# Designing a minibinder against an ArsR-family regulator

The target was an ArsR-family DNA-binding transcriptional regulator from Rhodobacterales, possibly a single domain of it.

Target sequence: MTTRIDTAPEDTETDAVFAALAHTSRRRMLDHVRDTPGITVGALAAKFDTSRITVLNHLSVLTDAGLILSEKDGRTRKLFLNAAPMHAIQRRWIDAYGAYWAEQTLTLKDLAEAAFYSSNKDQTS

Starting binder: DDDDEEFRSLLRRYEDLSEELEALEAFFLRISSLLAASSSGSSPAFKRDQERQRRFFRDGYKLLQEILSLLIALAKRRERKRARRRQ

All structures and binding effects described here were computed, not measured.

## Design 1

When L10->V + L24->V + F56->T were put into the starting binder, predicted affinity fell. On helix 1, L10 had packed against target L108 and L111, whereas valine reached only L108. V24 kept leucine's contact with target Y97. On helix 2, threonine only grazed target I94 and G98, where F56 had rested. All three side chains shrank, so lost hydrophobic coverage was a plausible cause. The starting binder remained the template.

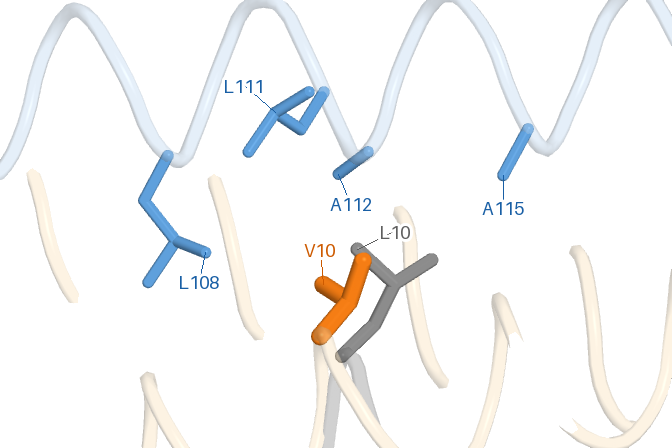
L10->V beside target L108, L111, A112 and A115, with the old side chain gray, the new one orange and target residues blue. Here and below, any dashes link polar atoms that lie close in one sampled model; some don't hold up in repeat predictions, and the text doesn't count them.

## Design 2

D3->E + E6->R + R30->W, all on helix 1, gave what was predicted to be a far better binder. R30 had sat near target R27, a like charge. Tryptophan instead packed against target L21, R27 and L30 and hydrogen-bonded to D31. R6 settled against target A115, which glutamate had only brushed, while E3 came close to the similarly charged target D122. Trading repulsion for aromatic packing at position 30 looked the likeliest explanation, though it was not tested alone. This became the template.

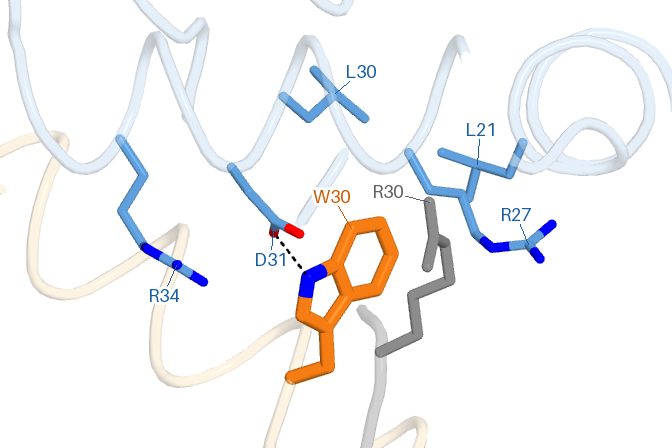
R30->W among target L21, R27, L30, D31 and R34.

## Design 3

After F46->Y + L70->I + R77->V on helix 2, predicted affinity was about level with the template. Y46 loosened phenylalanine's contact with target H87, and I70 matched leucine against target A112 and E113. V77 gave up arginine's hydrogen bonds to target N120 and the F116 backbone but packed on F116 and S119. A new hydrogen bond from binder K81 to the target S119 backbone may have helped compensate. The template stayed.

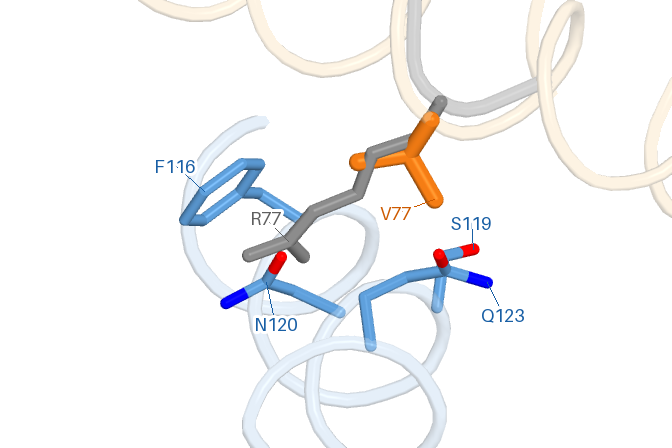
R77->V near target F116, S119, N120 and Q123.

## Design 4

The R6->L + F28->S + Q50->M change seemed to do little to predicted binding. On helix 1, L6 drew back from target A115, and S28 lost phenylalanine's packing on target Q90 and I94 and the backbone hydrogen bond to Q90. On helix 2, M50 dropped glutamine's hydrogen bond to Q90. Binder I31 and L35 gained packing on target I89 and Q90 respectively, but the contacts did not fully explain this tolerance. Nothing was carried forward.

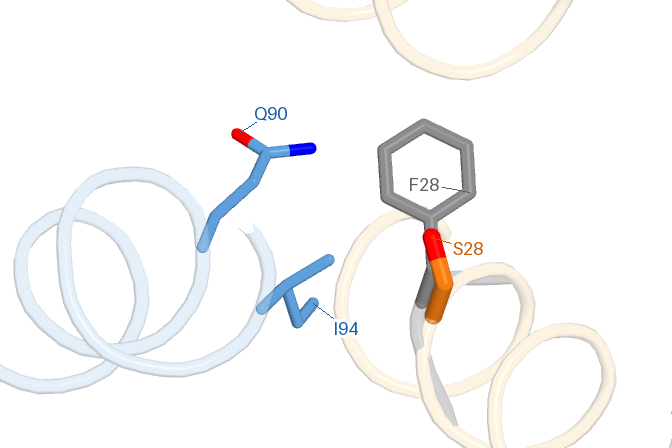
F28->S beside target Q90 and I94.

## Design 5

L10->K + G60->A + L63->F was worth a look because it sharply impaired predicted binding. K10 kept leucine's contacts and added target A112, but brought a charge to a hydrophobic patch. On helix 2, A60 pressed on target W101, which glycine had hardly touched, and F63 added W101 and K109 to leucine's partners, T105 and L106. Meanwhile binder L17 lost its packing and backbone hydrogen bond to W101, suggesting that the added bulk disturbed the fit there. The template was retained.

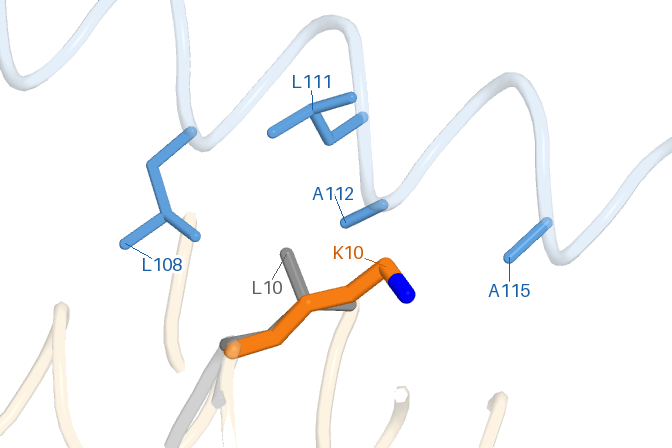
L10->K near target L108, L111, A112 and A115.

## Design 6

With S33->Q + A37->D + D49->K in the binder, predicted affinity dropped steeply. Late in helix 1, Q33 lost serine's hydrogen bond to target R34, although D37 added a salt bridge to alanine's packing on that arginine. On helix 2, K49 lost aspartate's hydrogen bond to target H87. The charge reversal also put lysine near target R91, where repulsion may have outweighed the new salt bridge. The template did not change.

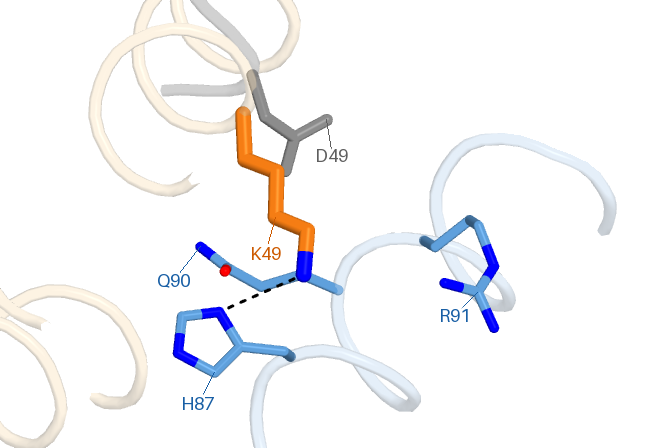
D49->K near target H87, Q90 and R91.

## Design 7

R13->I + L24->Y + L70->H was probably neutral for predicted binding. On helix 1, I13 packed on target L108 as arginine had, and Y24 kept target W93 and Y97 while losing I94. On helix 2, H70 still met target E113 but exchanged A112 for F116. These positions appeared to accept quite different side chains while some packing remained. The replacements were not kept.

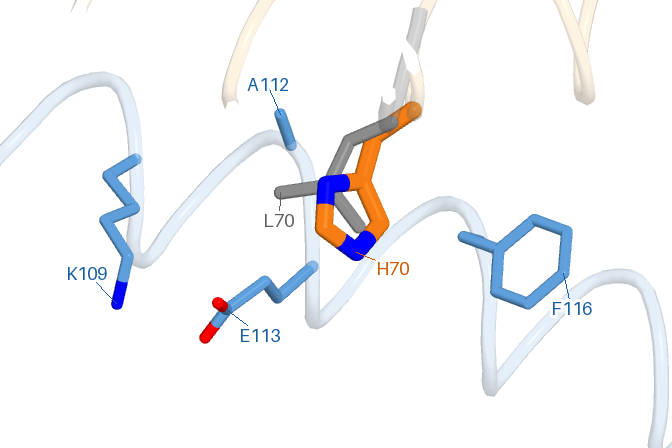
L70->H beside target K109, A112, E113 and F116.

## Design 8

After R13->I + I31->L + L63->W, the binder showed a loss in predicted affinity. I13 again rested on target L108, and L31, on helix 1, added target I89 to M86 and Q90. W63 added target A102 to T105 and L106, while binder Q53 traded packing on target I94 for a hydrogen bond to Q90. Since I13 had been tolerated in design 7, suspicion fell on L31 or the bulky W63, though the contacts showed no clear fault. The template held.

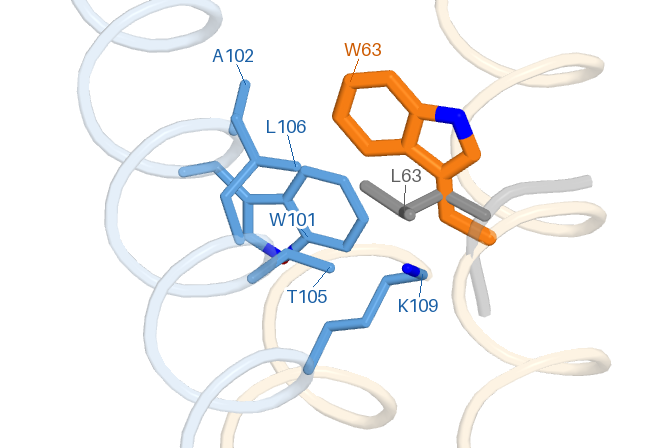
L63->W among target W101, A102, T105, L106 and K109.

## Design 9

The L35->I + Q50->K + R77->V change seemed to help predicted binding. I35, on helix 1, kept leucine's packing on target A83, M86 and H87. K50 lost glutamine's hydrogen bond to target Q90, but binder Q53 formed one. V77 again replaced arginine's hydrogen bonds with packing on target F116 and S119. Binder F28 and S38 gained packing on target W93 and L81 respectively, so the benefit may have come from better overall seating. No single replacement could be credited, and all three entered the template.

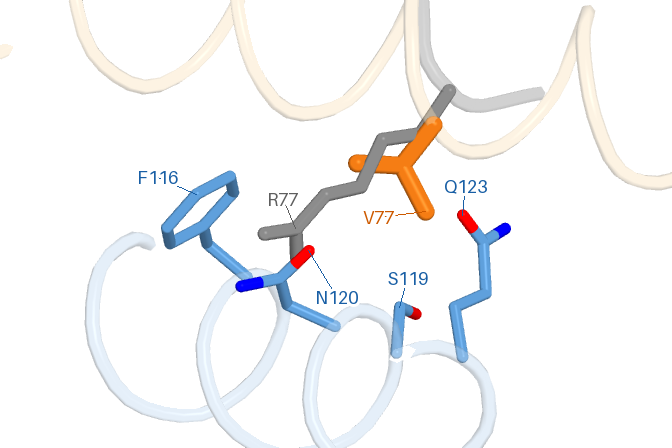
R77->V beside target F116, S119, N120 and Q123.

## Design 10

L10->I + F46->Y + L70->I merited a look because it scarcely moved predicted binding. I10 added target A112 to L108 and L111, Y46 maintained the contact with target H87, and I70 added target K109 to A112 and E113. Binder F28 lost its backbone hydrogen bond to target Q90. These conservative replacements appeared to preserve the fit without improving it, and the template stayed.

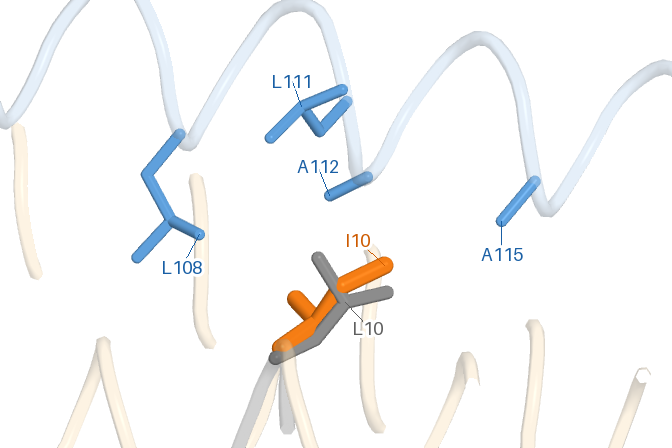
L10->I against target L108, L111, A112 and A115.

## Design 11

When L10->I + L24->A + S38->T were introduced, predicted affinity held. I10 again gained target A112, and A24 still reached target W93 despite its smaller size. In the loop between the helices, T38 added target A83 to serine's contact with L81. Binder F56 and F57 gained packing on W93, perhaps offsetting the contacts binder F28 and I31 lost around target Q90 and I94. The template was unchanged.

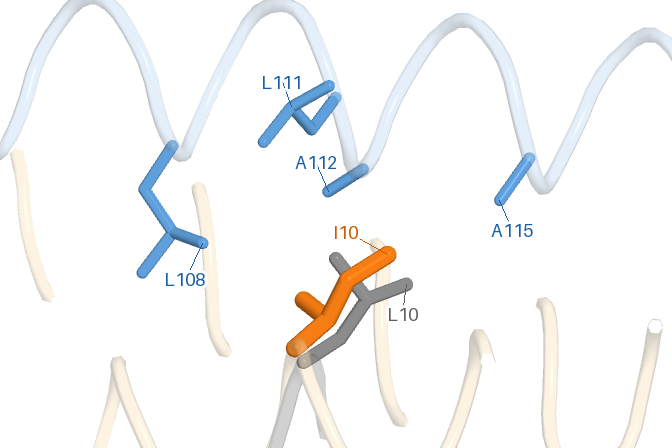
L10->I near target L108, L111, A112 and A115.

## Design 12

S38->V + I67->F + K81->R made for a far worse binder in the prediction. V38 added target A83, but binder I35 lost it. On helix 2, F67 kept target L108 and K109 while shifting from T105 to A112, and R81 preserved lysine's salt bridge to target D122. Binder F28 and I31 also lost contacts with target Q90. The ring at position 67 may have been too large for its seat, displacing the helices. The template was kept.

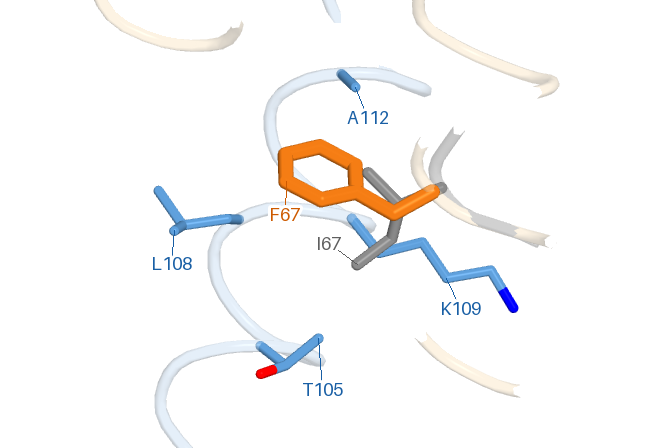
I67->F among target T105, L108, K109 and A112.

## Design 13

After L34->F + L70->F + K81->M, predicted affinity lay far below the template's. F34, on helix 1, touched the same target residues as leucine (L30, R34, L81 and M86), but nearby binder I35 and S38 lost their packing on target A83 and L81, which suggested crowding. F70 added target F116. M81, being uncharged, gave up the salt bridge to target D122, another possible cost. None was adopted.

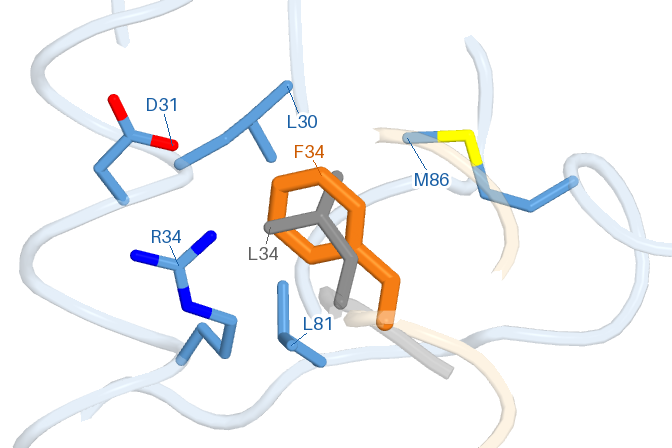
L34->F among target L30, D31, R34, L81 and M86.

## Design 14

The L10->Y + L34->F + I67->Y change seemed to hurt predicted binding badly. The complex could not be modelled reliably, so there were no new contacts to read. Each replacement put a ring where an aliphatic side chain had fitted: position 10 at target L108 and L111, 34 in the target L30 and M86 pocket, and 67 between target T105 and K109. Excess bulk was a reasonable guess. The template stood.

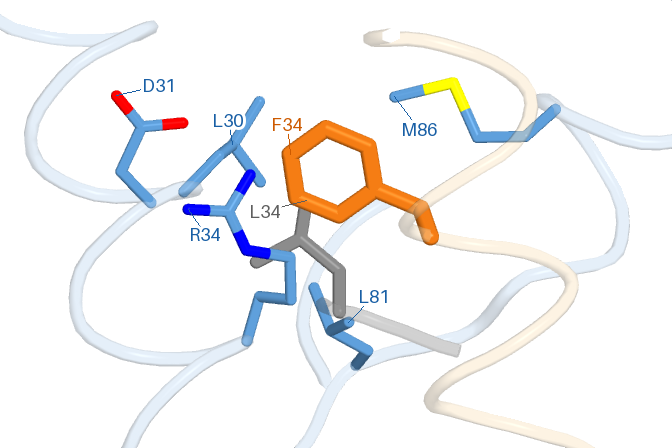
L34->F with target L30, D31, R34, L81 and M86.

## Design 15

L34->A + F46->A + G60->F deserved a look because it greatly weakened predicted binding. A34 retained only target M86 from leucine's pocket, and A46 nearly let go of target H87. F60 packed on target W101, A102 and T105, but binder L17 lost its backbone hydrogen bond to W101 and binder L21 lost its packing there. As in design 5, filling the space beside glycine appeared to disturb helix 1. The template remained.

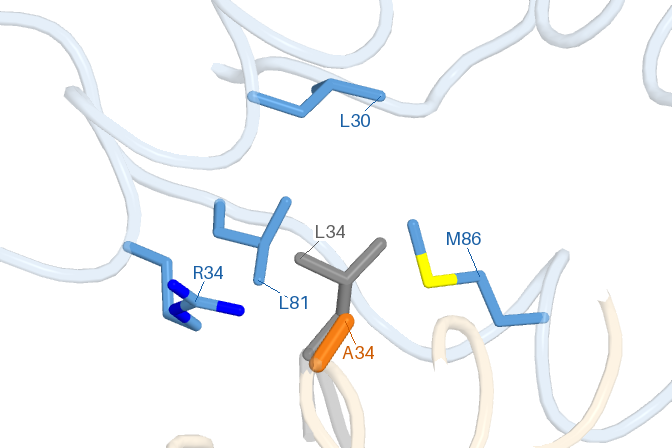
L34->A near target L30, R34, L81 and M86.

## Design 16

With E20->L + W30->F + L64->F, predicted affinity fell sharply, and no trustworthy binding arrangement emerged. E20, on helix 1, had only skimmed target W101, while L64, on helix 2, had packed against it. Phenylalanine at 30 could not supply tryptophan's side-chain hydrogen bond to target D31. That loss or crowding at W101 might have been responsible. The template was retained.

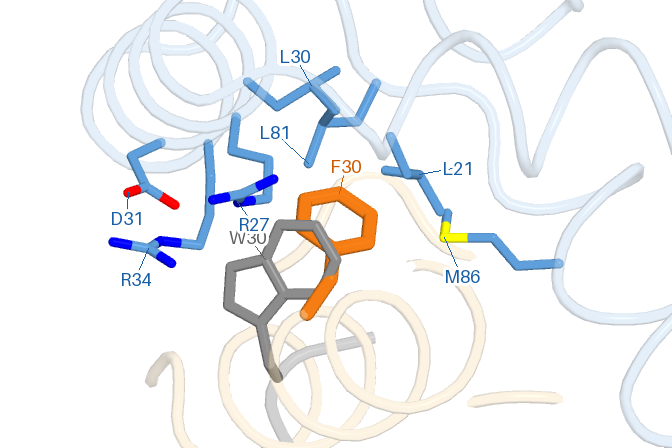
W30->F with target L21, R27, L30, D31, R34, L81 and M86.

## Design 17

F27->L + L34->V + E66->Q yielded a worse binder by prediction. On helix 1, L27 kept target L21 but exchanged I89 for F18, A22 and R27. V34, like alanine earlier, reached only target M86. On helix 2, Q66 reduced glutamate's salt bridge with target K109 to a hydrogen bond. An underfilled pocket and the lost charge pairing could both have contributed. The template stayed.

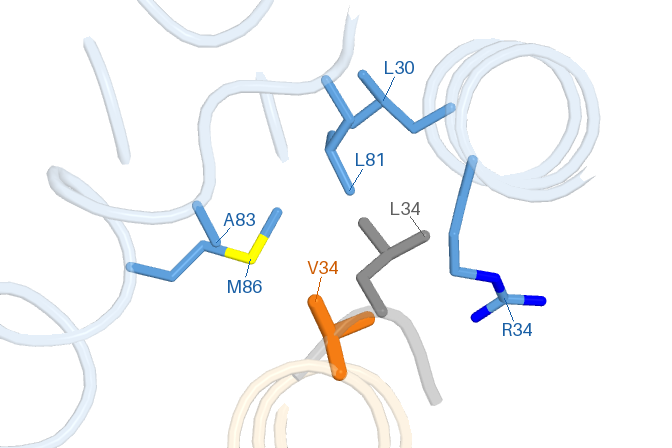
L34->V near target L30, R34, L81, A83 and M86.

## Design 18

After G60->W + E66->D + R84->Y on helix 2, the binder showed a large loss in predicted affinity. W60 packed on target W101 and T105 and hydrogen-bonded to T105, yet binder L17 and L21 again lost interactions with W101, consistent with crowding. The shorter D66 lost the salt bridge to target K109. Y84 made no lasting contact, where arginine had only brushed target Q123. The template was left as it was.

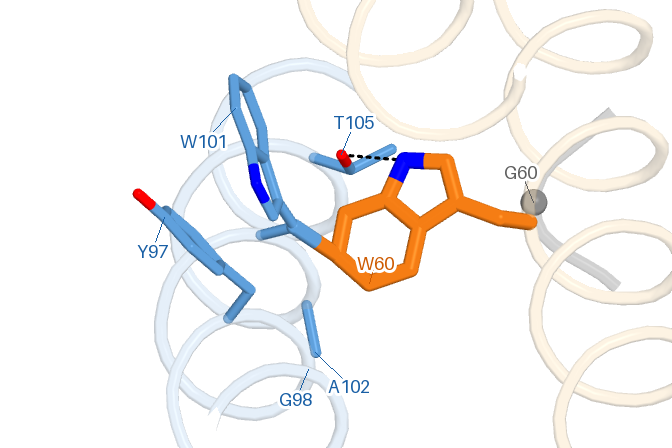
G60->W beside target Y97, G98, W101, A102 and T105.

## The best design

Design 9 was the best overall, carrying D3->E + E6->R + R30->W + L35->I + Q50->K + R77->V. It was predicted to bind far better than the starting binder, and its interface was modelled with confidence.

Final binder: DDEDERFRSLLRRYEDLSEELEALEAFFLWISSLIAASSSGSSPAFKRDKERQRRFFRDGYKLLQEILSLLIALAKVRERKRARRRQ

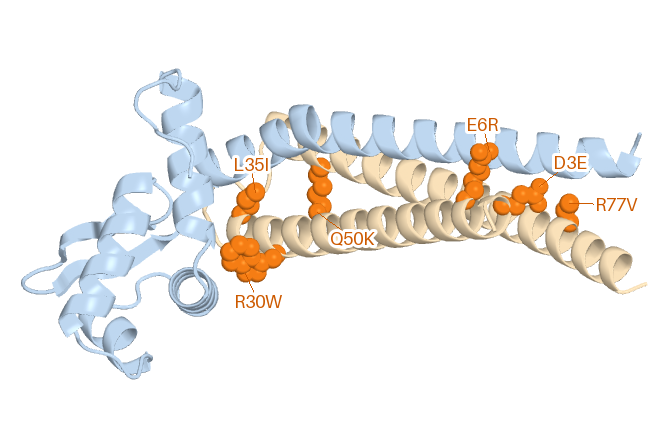
The whole final complex, with the target pale blue, the binder pale orange and side chains differing from the start as orange spheres.

## What the predictions favored at this target

The predictions favored two helices presenting closely fitted hydrophobic side chains, though replacements always came in groups, so individual preferences remained inferences. On helix 1, they favored tryptophan at binder position 30, packing on target L21, R27 and L30 and bonding to D31. Leucine suited the pocket at binder position 34, where both smaller and larger residues accompanied losses. Binder I31 and I35 covered target M86, and leucine or isoleucine at position 10 covered target L108 and L111.

Around target W101, the favored arrangement was binder L17, L21 and L64, with glycine at 60 leaving room. Further along helix 2, aliphatic L63 and I67 suited target T105 to K109. The best design also paired binder D49, R52, E66 and K81 with target R91, D95, K109 and D122, respectively. Binder positions 13, 24, 28 and 70 tolerated some variety.

The predictions argued against any side chain at binder position 60, rings at 34, 63 or 67, positive charge at 10, 30 or 49, and breaking the salt bridges. Extra contacts at a replaced residue often came with lost ones elsewhere, so preserving the fit of both helices appeared to matter more than adding bulk.